The target is an ImmA/IrrE family metallo-endopeptidase from Prevotellaceae: MTEQEIYIDRYDWTVHVMYDVHAKDAMKIRRHLRDLGCSGIPLEDACNLVLEGEANKGITYSNVDVRKSVVVIGWTTSKAECMNSLSHEMLHVVQHISEQFLINMYGEEACYLLGGLVQACYRRKG

The starting design is a 66-residue minibinder: MIEDMNPEQLAKYEAMMADLEANFEAKAKYYGIESPEDKKQFLKDLVVAIAQRALGRVPEKQKLSN

The two are predicted to dock like this:
């Protein structure tokens, strides 16, 4: 498992990304989610998804009060599937930020935010 | 949250708690949770989830997507 933090200055938002996550990483994922305030059913659902250990899975959790997201990119069967999963989860990050800042998801601001997040991930992973 | 439960919800909660007590060590082993401190926190986490299931509630401010 590899990790990255991305800071988005415009929204004062931090994204913690974990790549190549396997079932053995479940306790570390659980700790990251709990530390960000995840509890109850969402915490158990997220941890169970990691423990199932299937390829091409992901999770995005955000705490809007502290403007932080945790993103899990599960292990993938190819680089193409990795980019698929990564793009999918980064769109969830954009959606969570948009709800807080009322960003038009059909406008260019959302497009640039997604592109910037994917670019940062590619520089780390790619 | 227990104080918010009607008698039917309390019965469901108690049934799920009994199941948890009977199966906790097996569940902890499945998660690879070994230390007493981690087990204590894990138990607390599971009890919160059980209470939410009995009430049919999930906090709205938690944003989880997959």

The site has two parts. The binder's helices lie against a mostly helical target surface, with charged R30, R34 and E44 among nonpolar M27, I41 and L51. The binder's tail forms a strand that pairs with target T60 and S62 and reaches H92, H96 and E99. All structures and effects on binding here are computed estimates, untested by experiment.

## Design 1

Is Q52→F/Q62→H an improvement or a regression from the starting design?

Result: A large regression in predicted binding. Binder Q52 originally hydrogen-bonds to the backbone of target I41, and binder Q62 to target S39. The variant has no reliable placement. Losing either glutamine's bonds could be responsible.

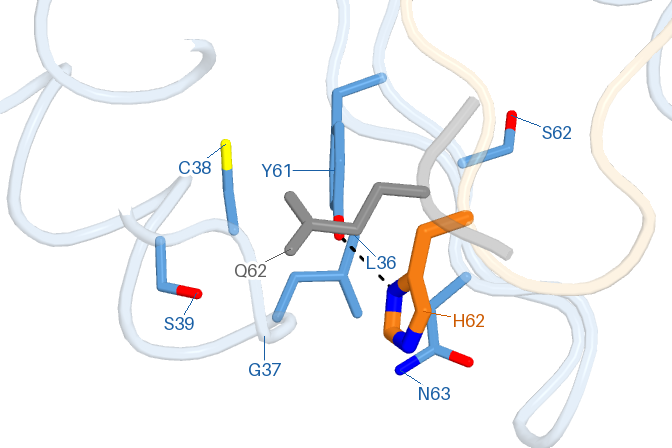
Q62→H near target S39 and Y61, with the old side chain gray, the new one orange and target residues blue. Each close-up shows one of several predicted models, with close polar atoms joined by dashes; the text counts only contacts that most of the models share.

## Design 2

Consider K61→N. Does it raise, lower or preserve binding?

Result: It raises predicted binding greatly. In the loop before the binder's strand, lysine only grazes target S62. Asparagine pairs backbone to backbone with target V64 and hydrogen-bonds to D65, probably securing the strand's entrance. Nearby, binder Q62 gains a hydrogen bond to target Y61, and binder L64 meets target D45. N61 is carried forward.

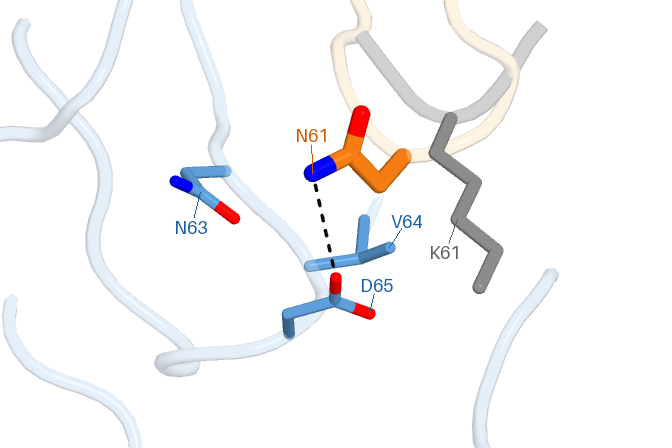
K61→N beside target N63, V64 and D65.

## Design 3

What does D45→P/L64→F do to the interaction?

Result: It is predicted to loosen it sharply. Binder D45 forms salt bridges with target R30 and R34, while binder L64 nestles against target P42, A46 and Y61. No dependable complex emerges after the change. Proline removes the charge and may distort the second helix, and phenylalanine may crowd its neighbors, but their effects are not separated.

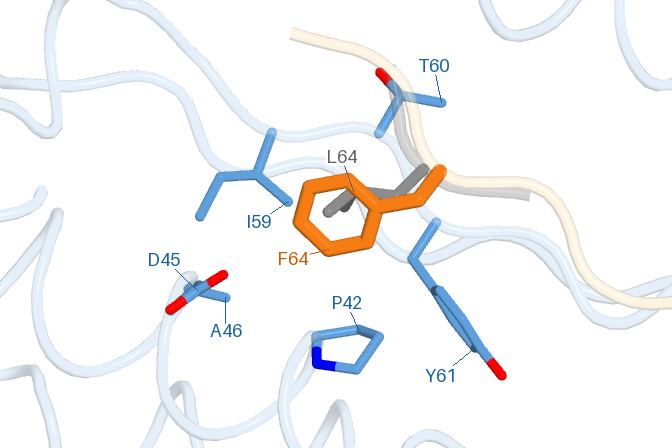
L64→F among target P42, A46, I59 and Y61.

## Design 4

Does Q62→T weaken or strengthen binding?

Result: It weakens predicted binding severely. On the binder's strand, Q62 hydrogen-bonds to target Y61 and the backbone of S39. With threonine, the binder's position is uncertain; this shorter, branched side chain probably cannot reach both partners.

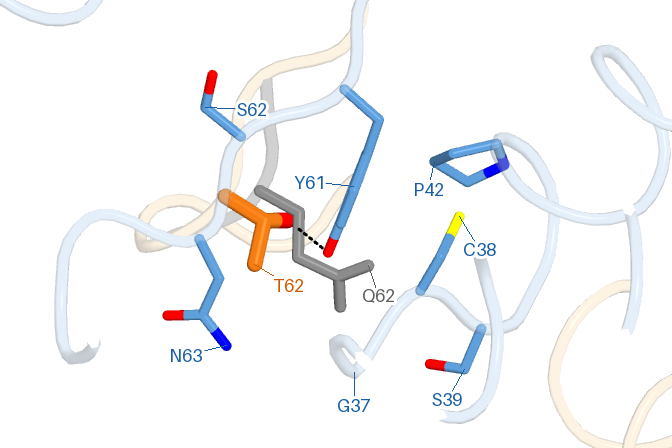
Q62→T near target C38, S39, P42 and Y61.

## Design 5

What happens to binding with N61→Y?

Result: It is expected to fall steeply. Binder N61 holds target V64 and D65 through hydrogen bonds, whereas the tyrosine variant finds no convincing fit. A large ring seems a poor substitute for the compact amide.

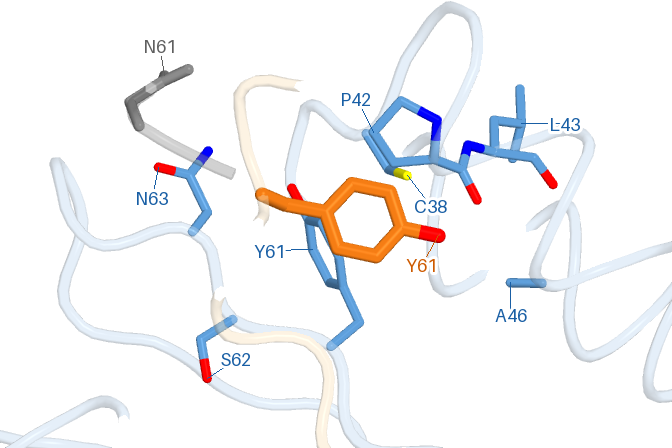
N61→Y laid onto the earlier design's pose, near target Y61, S62 and N63.

## Design 6

How does A49→L affect complex formation?

Result: Complex formation is predicted to be strongly disfavored. A49, on the binder's second helix, sits against target G40 and I41. The leucine variant cannot be placed with confidence, suggesting too little room for a larger side chain.

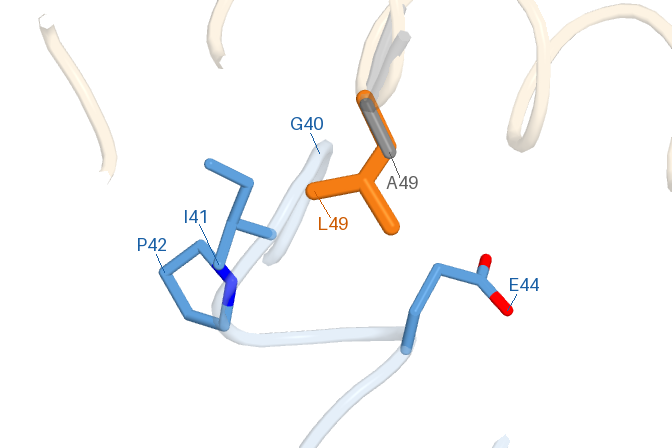
A49→L laid onto the earlier design's pose, beside target G40, I41 and E44.

## Design 7

Is N61→I an improvement or a regression from the best design so far?

Result: A large predicted regression, with no trustworthy bound arrangement. Isoleucine's side chain cannot reproduce asparagine's hydrogen bond to target D65, and its branching may hinder the loop's pairing with target V64.

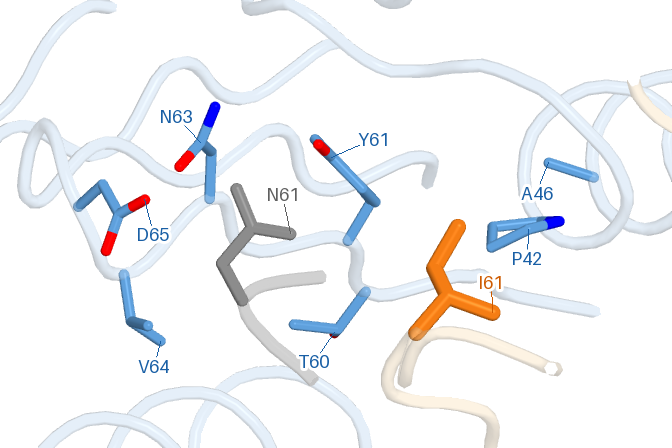
N61→I laid onto the earlier design's pose, near target V64 and D65.

## Design 8

Consider Y31→M. Does it raise, lower or preserve binding?

Result: It raises predicted binding. On the binder's first helix, tyrosine hydrogen-bonds to target N48 and rests on L51. Methionine gives up that bond and touches both target C47 and L51, so a flexible nonpolar chain may fit this patch better. Although binder L64 loses contact with target I59, M31 is carried forward.

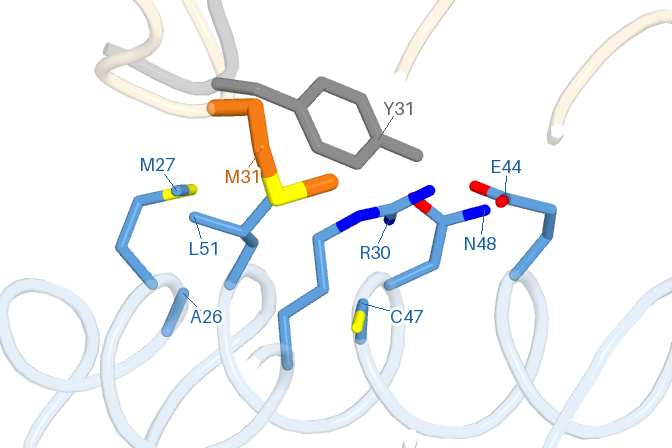
Y31→M beside target C47, N48 and L51.

## Design 9

What does Q52→E/N61→H do to the interaction?

Result: The modeled interaction loosens greatly. Binder E52 keeps glutamine's contacts with target I41. Binder H61 still pairs with target V64 but lacks the hydrogen bond to D65, and the adjoining strand loses contacts with target C38, S39 and A46. These losses point toward histidine, though the new charge at 52 may also matter.

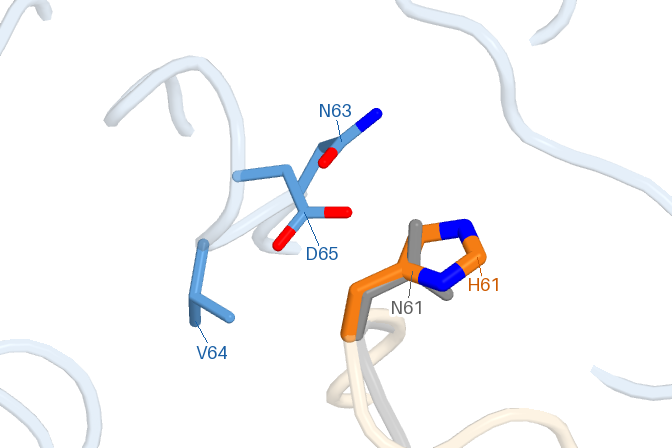
N61→H beside target V64 and D65.

## Design 10

Does A49→E weaken or strengthen binding?

Result: It weakens predicted binding sharply. Alanine lies against target G40 and E44, and with glutamate the complex is poorly defined. Added bulk is a plausible cause, as with leucine, perhaps compounded by repulsion from target E44.

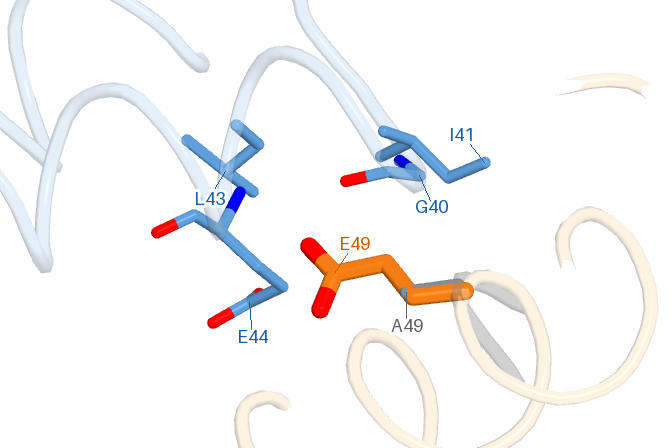
A49→E laid onto the earlier design's pose, near target G40 and E44.

## Design 11

What happens to binding with Y30→K/V48→L?

Result: It is expected to go up. Binder K30 touches target L51 as tyrosine does, and binder L48 takes over valine's contact with target G40. Binder M31 also reaches target A26. Such similar contacts do not reveal which replacement helps, and both are carried forward.

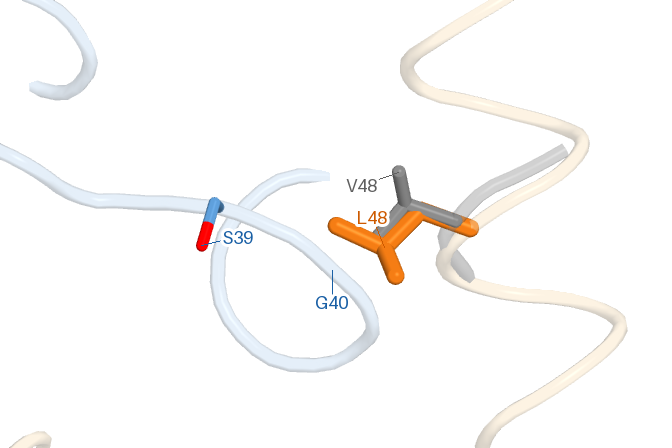
V48→L beside target S39 and G40.

## Design 12

How does M31→Q/N66→V affect complex formation?

Result: It is predicted to be much less favorable. Binder M31 touches target A26, M27, R30, C47 and L51; glutamine keeps only the L51 packing and hydrogen-bonds to R30. At the binder's tip, V66 retains asparagine's contacts and adds a backbone hydrogen bond to target H92, while binder L64 loses target A46. Reduced nonpolar packing at 31 is the likelier cause, though it is not isolated.

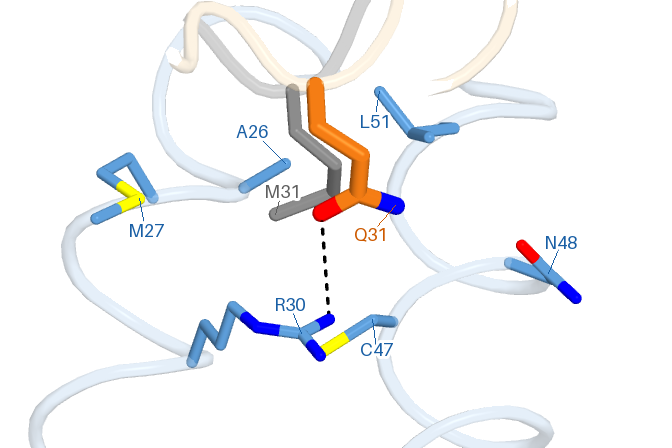
M31→Q among target A26, M27, R30, C47 and L51.

## Design 13

Is K63→N an improvement or a regression from the best design so far?

Result: A major regression in computed binding. Binder K63 pairs with the backbone of target S62, lies along V64 and H96, and forms a salt bridge with E99. The asparagine variant lacks a reliable placement, plausibly because it has neither lysine's reach nor its charge.

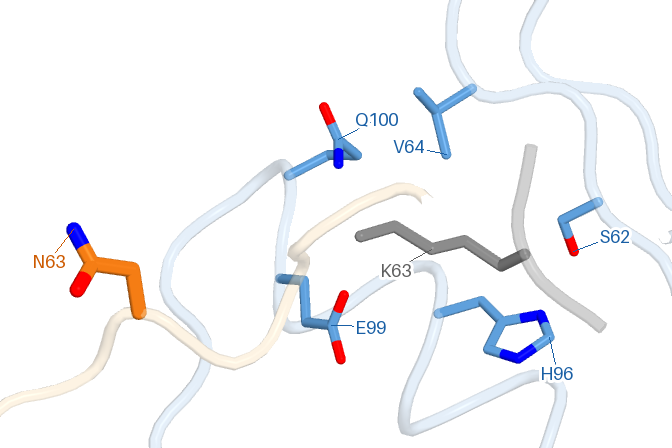
K63→N laid onto the earlier design's pose, near target S62, H96 and E99.

## Design 14

Consider A49→S. Does it raise, lower or preserve binding?

Result: It roughly preserves predicted binding. Serine keeps alanine's contacts with target G40 and E44 and also touches I41. Set beside leucine and glutamate, this suggests that small size matters more than polarity here. With no clear gain, A49 stays.

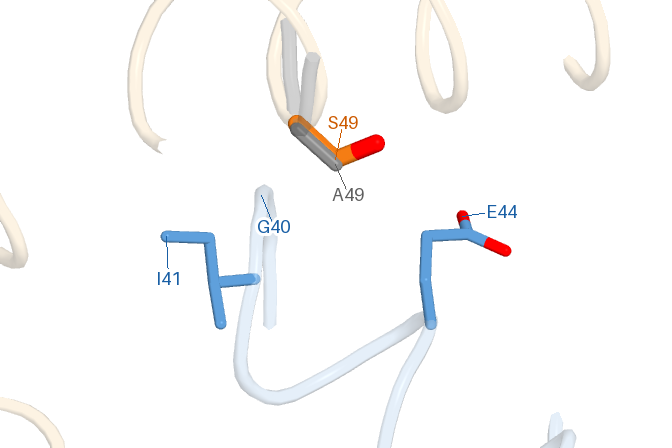
A49→S beside target G40, I41 and E44.

## Design 15

What does D45→Q in the binder do to the interaction?

Result: It is predicted to loosen it greatly, leaving the bound arrangement uncertain. Neutral glutamine cannot replace aspartate's salt bridges to target R30 and R34. That attraction apparently outweighs any repulsion between the aspartate and nearby target E44.

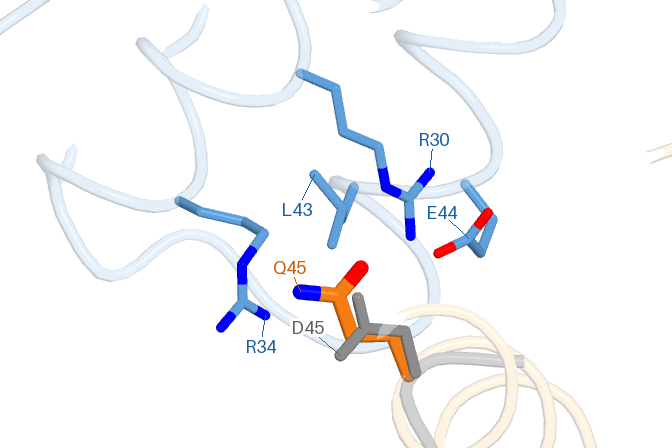
D45→Q laid onto the earlier design's pose, near target R30, R34 and E44.

## Design 16

Does F42→S weaken or strengthen binding?

Result: It weakens modeled binding substantially. On the binder's second helix, the F42 ring leans on target R30, which serine scarcely reaches. Distant binder Q62 also loses contacts with target C38, S39 and P42, so the ring may help seat the whole binder.

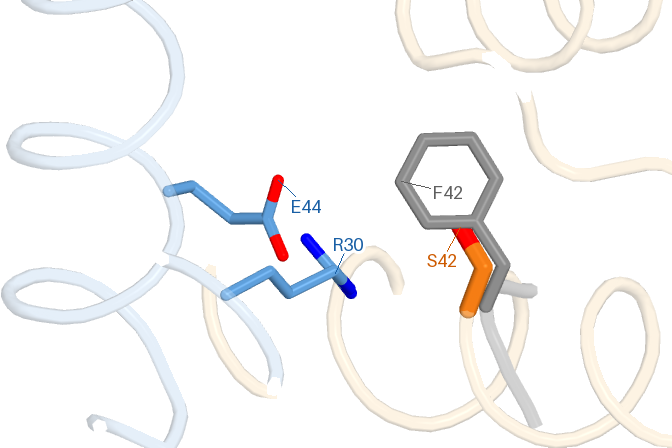
F42→S beside target R30 and E44.

## Design 17

What happens to binding with N61→Y, now that the binder carries K30, M31 and L48?

Result: It is again expected to drop steeply. Tyrosine makes no lasting contact, giving up asparagine's bonds to target V64 and D65. Binder Q62 loses its contact with target C38 and its bond to the S39 backbone, and binder M31 loses target C47. The helix replacements do not appear to compensate, and N61 stays.

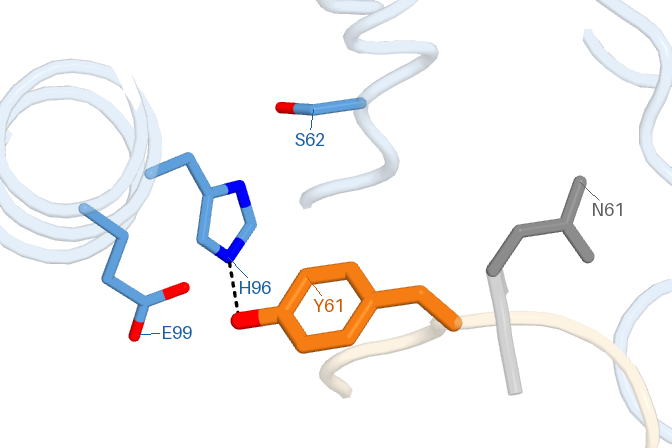
N61→Y with the old binder laid onto the new pose, near target S62, H96 and E99.

## What the target wants

The best design overall is design 11: MIEDMNPEQLAKYEAMMADLEANFEAKAKKMGIESPEDKKQFLKDLVLAIAQRALGRVPENQKLSN

It carries Y30→K/Y31→M/V48→L/K61→N, has a confidently modeled interface, and is predicted to bind far better than the start.

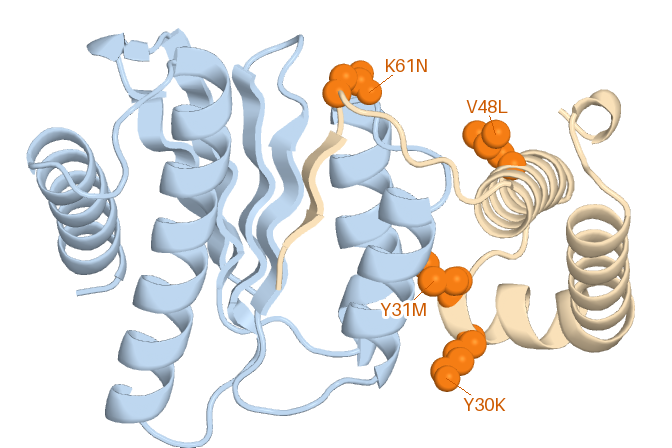
The whole final complex, with the target pale blue, the binder pale orange and side chains that differ from the start as orange spheres.

Along the binder's tail, the predictions favor a strand paired with the target's, preceded by asparagine at 61 to hydrogen-bond with target V64 and D65. They favor a long amide at 62 for target S39 and Y61, and a long positive side chain at 63 for target E99. Leucine at 64 supplies nonpolar packing, though it is never varied alone.

On the binder's helices, they favor flexible, nonpolar methionine at 31, a large ring at 42 against target R30, a negative charge at 45 for target R30 and R34, and alanine or serine at 49 against target G40. Binder K30 and L48 are supported only as a pair.

The changes they disfavor are bulk at 49, large or nonpolar substitutes at 61, shorter side chains at 42 and 62, and loss of charge at 45 or 63.